Engineer: The target is an antibiotic biosynthesis monooxygenase from Paracoccaceae. The site sets methionines and aromatic rings beside a helix bearing acidic side chains, so a nanobody has both greasy and charged surface to match. Both chains are numbered sequentially.

The target: MPYVISHFFPAGTAAQYEAAMRAMNGALGRIPEGQIAHVAGPVPGGFQVIAIQESKDSWDRFMTEVFAPLMGRGIKGGFTAPPTELAFEATHFYR

The starting nanobody: QVQLVETGGGSVQAGDSLTLSCAASERLSDNFFVGWYRQVPGKEREPVAALNWGNGRTNYADSVEGRFTISRDNAKNTMYLRMSSLKPEDTAVYYCAAIEAYSMFFPIIYWGQGTQVTVSS

In silico complex, binder last:
């Protein structure tokens, strides 16, 4: 079942998003394994990021095996406040 | 504010084992990741091992896989790095870190002070 993670960053900006993505892309060199889709953009009041993973397990693998090791080096210029999260397993998925 | 204290570093011979400990000042919630990182002078700090505090999933750098084991004791708010078959190239300052991950785009990182591990030929 696809797993959807939606994060809203209050007062977030494209530049903050791009800084975080540069840090990860520079370390990864490729799209995260198990990601079906990734969309992001400005919305009223901030910045929205939505990822669709093949499964919840694929998200947990990414967070543990890629994200956590990378964060030991730090990120400069990223978001400055915690996001609001909505995460769920999708029961319907259409392309 | 999470504070981390490493212990267990020291000098050993190649082939020996050593266990590092990292005690957290407060209980970590399930959205934390913890890890060990090491730094050789003149180089950037590199990841060694990581653990998802909530579910215990682990990850290891290729150079240590099969030799090092990260583990945790939830009741003591402590993580461990068991290092076996140590090599001179494992010589470094070892840091523990706790990462409060509200999102992959908004981590809060807490660092320990570091502990020296020296492996002689």
């Amino acid at each position: 079942m696809p797993y959807v993670i939606s994060h809203f960053f209050p007062a977030g900006t494209a530049a903050q998003y791009e800084a975080a993505m540069r840090a990860m892309n520079g370390a990864l060199g490729r799209i995260p394994e198990g990601q079906i889709a990734h969309v992001a953009g400005p919305v009223p009041g901030g910045f929205q990021v939505i990822a669709i993973q093949e499964s919840k397990d694929s998200w947990d693998r990414f967070m543990t095996e890629v994200f956590a090791p990378l964060m030991g080096r730090g990120i400069k210029g990223g978001f400055t406040a915690p996001p609001t999260e909505l995460a769920f397993e999708a029961t319907h998925f259409y392309r | 504010q999470v504070q981390l204290v490493e212990t267990g570093g020291g000098s050993v011979q190649a082939g020996d084992s050593l266990t590092l400990s990292c005690a957290a000042s407060e209980r970590l919630s399930d959205n934390f990741f913890v890890g060990w990182y090491r730094q050789v002078p003149g180089k950037e700090r590199e990841p060694v091992a990581a653990l998802n505090w909530g579910n215990g999933r682990t990850n290891y750098a290729d150079s240590v896989e099969g030799r090092f084991t990260i583990s945790r004791d939830n009741a003591k708010n402590t993580m461990y790095l068991r290092m076996s078959s140590l090599k001179p190239e494992d010589t470094a300052v070892y840091y523990c870190a706790a990462i409060e991950a509200y999102s992959m785009f908004f981590p809060i990182i807490y660092w320990g002070q570091g502990t020296q591990v020296t492996v002689s030929s």

Analyst: Every structure and outcome here is computed by a predictive model, not measured. Initially, the nanobody's CDR3 lies against the hydrophobic patch, CDR2 faces the acidic residues, and framework Tyr37 hydrogen-bonds to the backbone of target Ala68. Each mutant alters the running best nanobody.

Engineer: Would arginine in place of Asn52, with phenylalanine in place of Ile99, bind less well than the start?

Analyst: No, about as well in the prediction, so the start stays. In CDR2, Arg52 turns a hydrogen bond to target Asp60 into a salt bridge, but sits near target Lys56, and the nanobody's Arg57 loses its own bridge to Asp60. In CDR3, Phe99 adds target Phe67. Gains and losses may cancel.

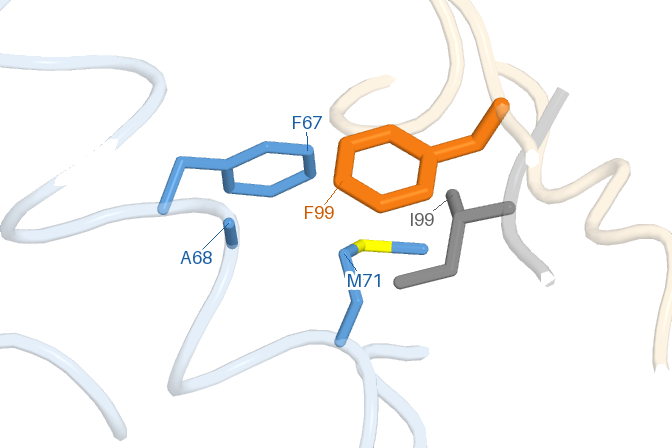
Phenylalanine in place of Ile99 beside target Phe67, Ala68 and Met71, with the old side chain gray, the new orange and the target blue. These views use one predicted model apiece and draw its polar contacts as dashes; the description keeps to bonds found in a majority of the models.

Engineer: How does leucine in place of Ile109 compare?

Analyst: Its predicted affinity falls short. This CDR3 isoleucine rests on target Met71. The mutant has no reliable placement, so contacts cannot explain why an isomer does worse.

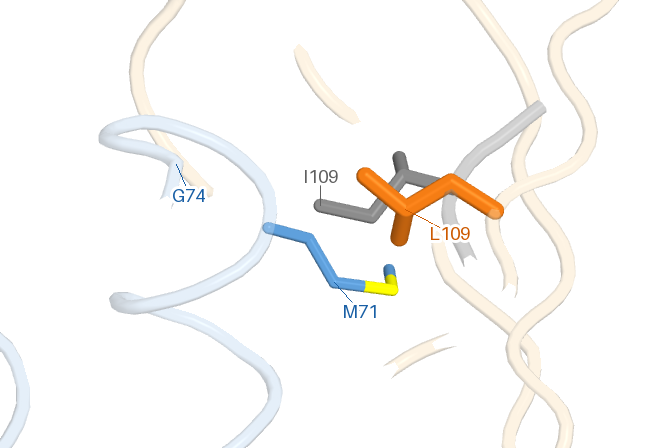
Leucine in place of Ile109, with target Met71 and Gly74.

Engineer: What do alanine in place of Phe105 and tyrosine in place of Phe106 do?

Analyst: They sharply weaken predicted binding. In CDR3, Phe105 nestles among target Phe9, Tyr17, Met21 and Phe79, while Phe106 lines target residues 79 to 83. The mutant's arrangement is uncertain, but alanine probably leaves a cavity, and tyrosine may bury a hydroxyl.

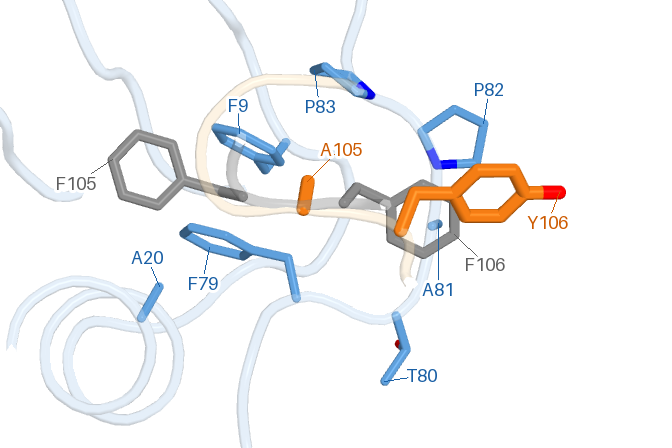
Alanine in place of Phe105 and tyrosine in place of Phe106, with target Phe9, Ala20 and Phe79 to Pro83.

Engineer: Would tyrosine in place of Ser103, with leucine in place of Met104, bind less well?

Analyst: Yes, far less well, the model predicts, with no dependable geometry. In CDR3, Ser103 hydrogen-bonds to target His7, and Met104 reaches target Met24, Trp59 and Phe62. A bulky ring or a branched chain may fit these spaces badly.

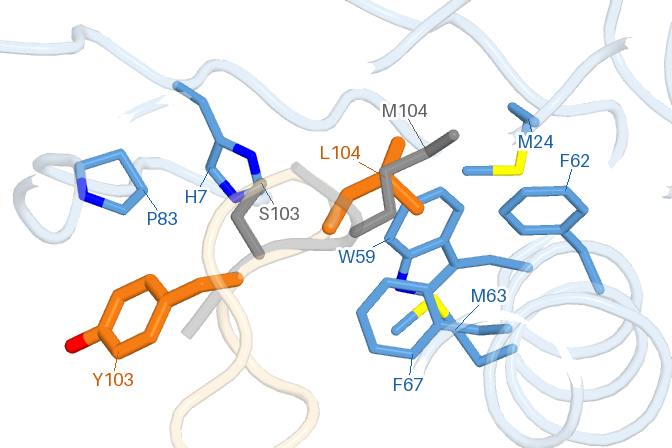
Tyrosine in place of Ser103 and leucine in place of Met104, with target His7, Met24, Trp59 and Phe62.

Engineer: How does the mutant with tyrosine in place of Asn55 and asparagine in place of Thr58 compare?

Analyst: It falls far short in predicted affinity and cannot be placed reliably. In CDR2, Asn55 hydrogen-bonds to target Asp60, whereas Thr58 only grazes target Thr64. Losing that bond could matter, though neither mutation is isolated.

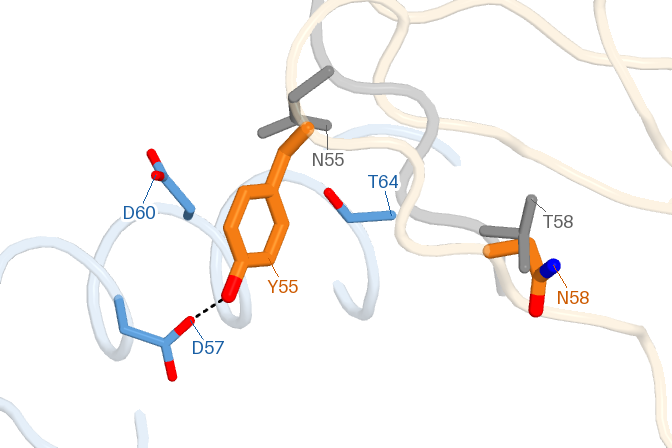
Tyrosine in place of Asn55 and asparagine in place of Thr58, with target Asp57, Asp60 and Thr64.

Engineer: What does threonine in place of Asn59 do?

Analyst: It strengthens predicted binding and becomes the running best. Both side chains at this CDR2 position touch target Glu65, and the nanobody's Ile99 gains target Phe67. That small change leaves the improvement largely unexplained.

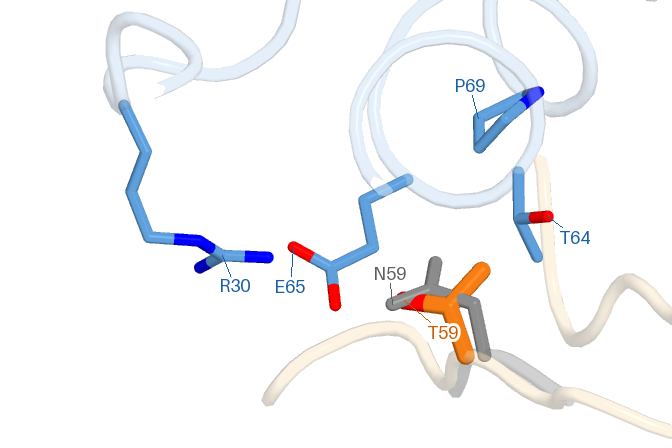
Threonine in place of Asn59, with target Thr64, Glu65 and Pro69.

Engineer: Would proline in place of Thr58, with leucine in place of Phe105, bind less well?

Analyst: Yes, much less well in the prediction, and its position is unsettled. Proline may distort the CDR2 backbone, and leucine may underfill the hydrophobic pocket that held the ring.

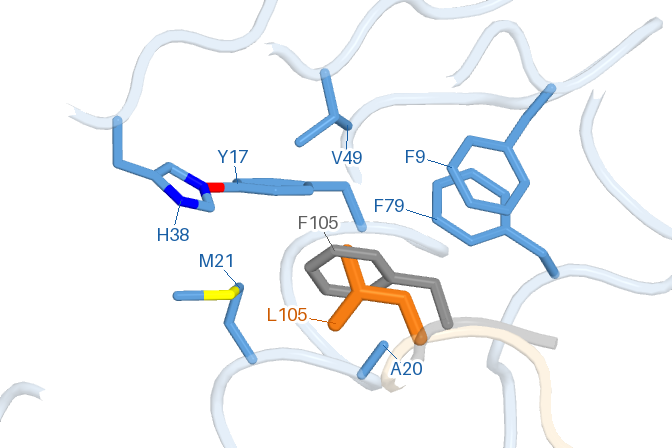
Leucine in place of Phe105, with target Phe9, Tyr17, Met21 and Phe79.

Engineer: How does the mutant with tyrosine in place of Phe33 and phenylalanine in place of Pro107 compare?

Analyst: It is predicted to outperform the running best, and both mutations carry forward. In CDR1, Tyr33 keeps target Met63, Thr64 and Ala68 but loses Phe67. In CDR3, Phe107 keeps target Phe67, Met71 and Ile75 and adds Gly74. Broader hydrophobic cover may help, but credit belongs to the pair.

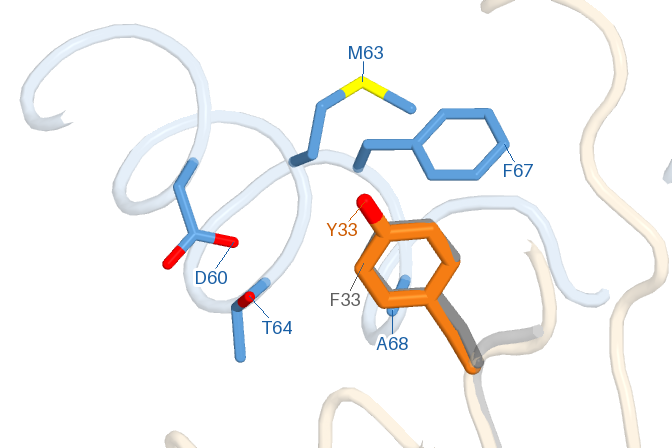
Tyrosine in place of Phe33, with target Met63, Thr64, Phe67 and Ala68.

Engineer: What do phenylalanine in place of Leu51 and lysine in place of Arg57 do?

Analyst: They greatly weaken predicted binding. In CDR2, Leu51 hardly meets the target, and Phe51 finds no lasting contact. Arg57 bridges target Asp57 and Asp60, but lysine holds only Asp57, and the nanobody's Tyr37 loses its hydrogen bond. Arginine's broad guanidinium group may span the acids better.

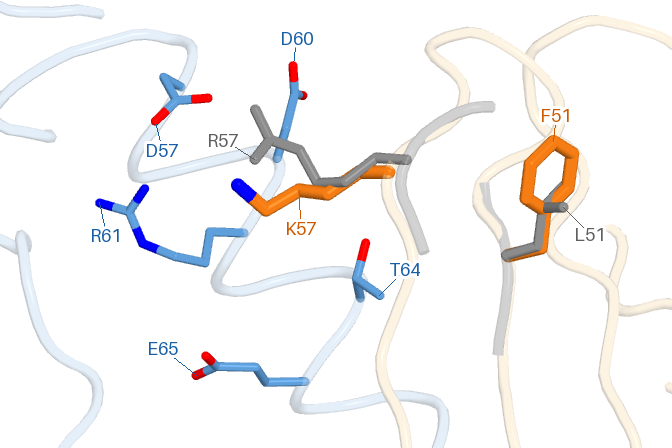
Lysine in place of Arg57, with target Asp57, Asp60 and Glu65.

Engineer: Would methionine in place of Ala50, with lysine in place of Asn52, bind less well?

Analyst: No, it is predicted to bind far better, and becomes the running best. In CDR2, Met50 keeps target Pro69 and adds Ala68, while Lys52 makes a salt bridge to target Asp60 where asparagine made a hydrogen bond. The nanobody's Tyr37 gains bonds to the backbone of target Pro69 and Gly72, though its Ser103 loses the bond to target His7. Arginine also bridged Asp60 without net gain, so charge alone may not explain this.

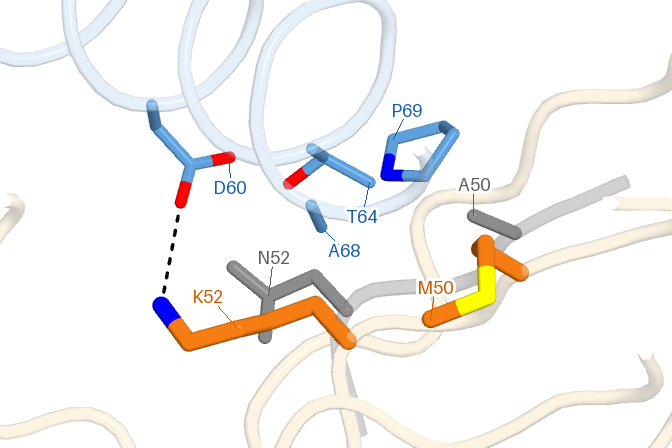
Methionine in place of Ala50 and lysine in place of Asn52, with target Asp60, Ala68 and Pro69.

Engineer: How does the mutant with isoleucine in place of Tyr102 and leucine in place of Phe106 compare?

Analyst: Its predicted affinity falls well short, with no trustworthy placement. Both CDR3 rings lie against target Pro82 and Pro83. Aromatic faces stack well on proline, which branched chains may fail to imitate.

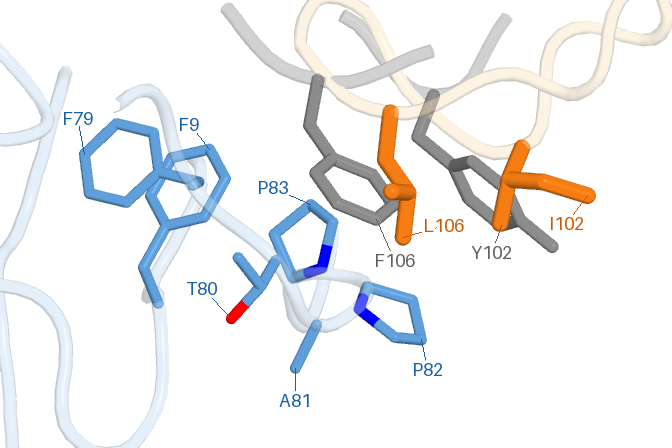
Isoleucine in place of Tyr102 and leucine in place of Phe106, with target Phe9 and Phe79 to Pro83.

Engineer: What does leucine in place of Tyr102 do alone?

Analyst: It severely weakens predicted binding. Leucine merely brushes the two target prolines, although the nanobody's Ser103 regains its bond to target His7. This single mutation suggests that hydrophobicity cannot stand in for the ring.

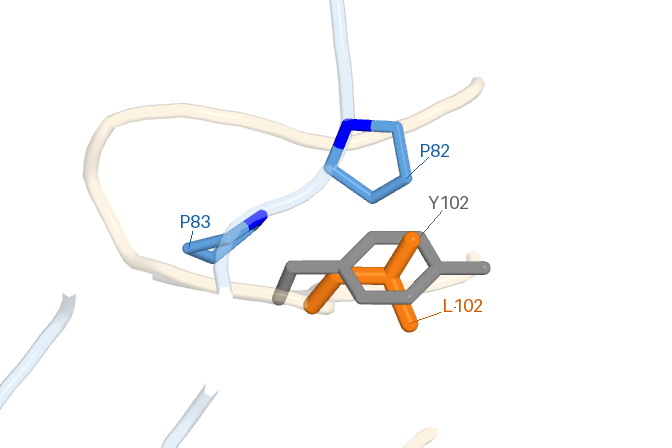
Leucine in place of Tyr102, with target Pro82 and Pro83.

Engineer: Would glutamate in place of Arg57 bind less well?

Analyst: Yes, far less well by prediction. In the running best, arginine bridges target Asp57, Asp60 and Glu65. Glutamate loses all three bridges and is probably repelled, and the nanobody's Asn55 loses its bond to Asp60.

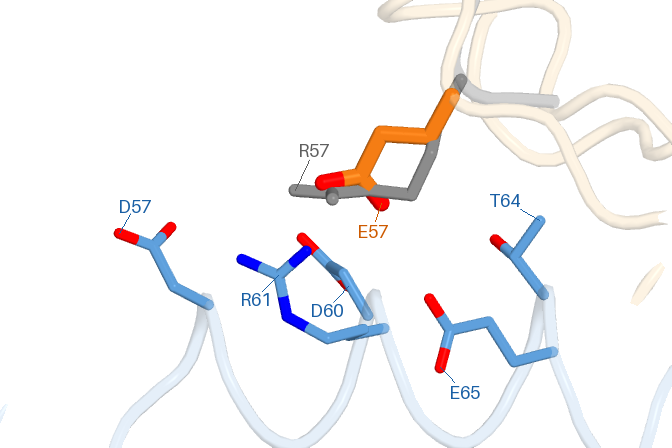
Glutamate in place of Arg57, with target Asp57, Asp60 and Glu65.

Engineer: How does the mutant with isoleucine in place of Arg57 and methionine in place of Phe107 compare?

Analyst: It trails badly in predicted affinity. Ile57 touches only target Thr64, and the nanobody's Lys52 and Asn55 both release target Asp60. Met107 trades target Gly74 and Ile75 for Phe67. Either loss could contribute.

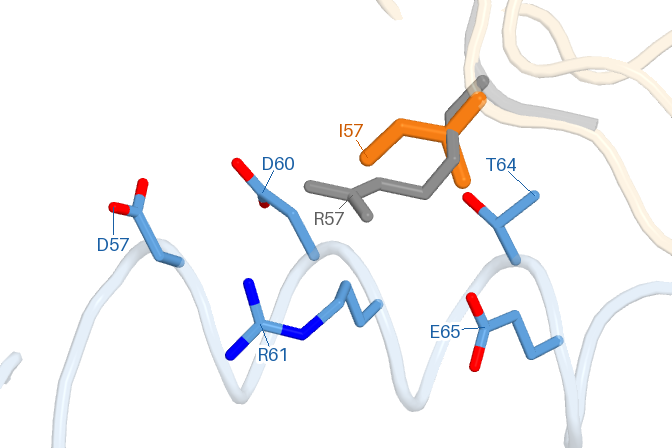
Isoleucine in place of Arg57, with target Asp57, Asp60, Thr64 and Glu65.

Engineer: What do methionine in place of Tyr33 and glutamate in place of Tyr102 do?

Analyst: They weaken predicted binding greatly. Met33 retains only target Met63, Glu102 skims the target prolines as leucine did, and the nanobody's Tyr37 loses two backbone bonds. Both rings may have supplied flat packing surfaces.

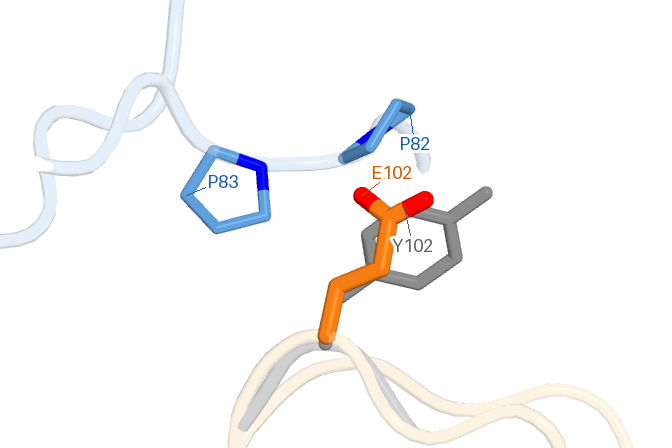
Glutamate in place of Tyr102, with target Pro82 and Pro83.

Engineer: Would methionine in place of Thr59, with isoleucine in place of Ala101, bind less well?

Analyst: Yes, the model expects much weaker binding. Met59 keeps target Glu65 and Pro69, but the nanobody's Arg57 loses its bridge to Glu65. In CDR3, Ile101 exchanges target Met71 for Met63, Phe67 and Ala68. Crowding is possible, though the contacts leave so large a drop unclear.

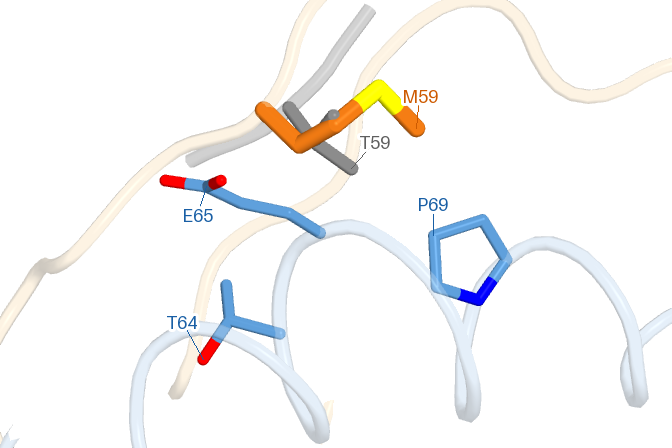
Methionine in place of Thr59, with target Thr64, Glu65 and Pro69.

Engineer: How does the mutant with tyrosine in place of Phe106 and leucine in place of Phe107 compare?

Analyst: It falls far short in predicted affinity. Tyr106 keeps the same target neighbours, while Leu107, like methionine, gives up target Gly74 and Ile75 for Phe67. The lost reach or the added hydroxyl could be responsible.

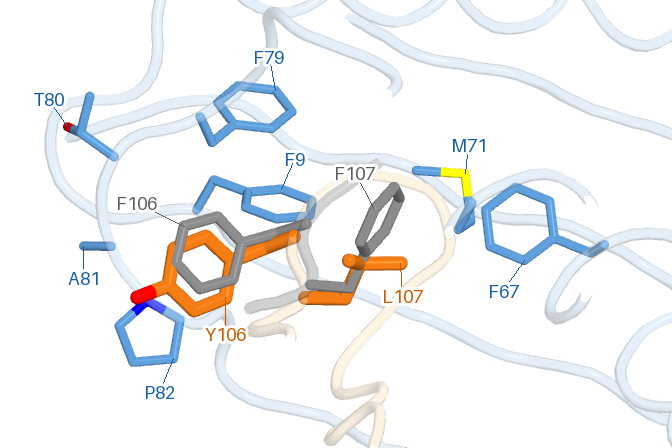
Tyrosine in place of Phe106 and leucine in place of Phe107, with target Phe67, Met71 and Phe79 to Pro82.

Engineer: Which design is best overall?

Analyst: The one combining Tyr33, Met50, Lys52, Thr59 and Phe107. Its interface is confidently modelled, and it is predicted to bind far better than the start.

Its sequence: QVQLVETGGGSVQAGDSLTLSCAASERLSDNFYVGWYRQVPGKEREPVAMLKWGNGRTTYADSVEGRFTISRDNAKNTMYLRMSSLKPEDTAVYYCAAIEAYSMFFFIIYWGQGTQVTVSS

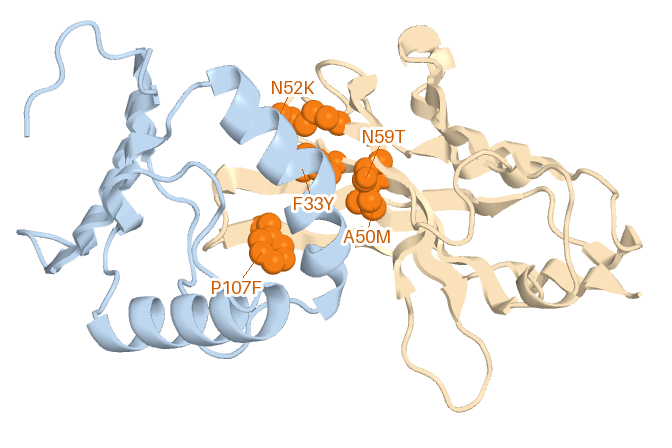
The final complex, target pale blue and nanobody pale orange, with side chains that differ from the start as orange spheres.

Engineer: What does this target want from a binder?

Analyst: The predictions favor an aromatic CDR3: Tyr102 and Phe106 against the target's prolines, Phe105 in the hydrophobic pocket and Phe107 reaching target Ile75, with flexible Met104 alongside. Facing the target's acids, they favor Arg57, supported by Lys52 and Asn55. Along the neighbouring helical surface, they favor Tyr33, Met50 and Thr59, with Tyr37 bonding to the target backbone.

They argue against shrinking the CDR3 rings, removing or reversing the charge at nanobody position 57, and swapping Ile109 for leucine. Only the preferences at nanobody positions 57, 59, 102 and 109 rest on single mutations; the others come from paired mutations or modelled contacts and are less certain.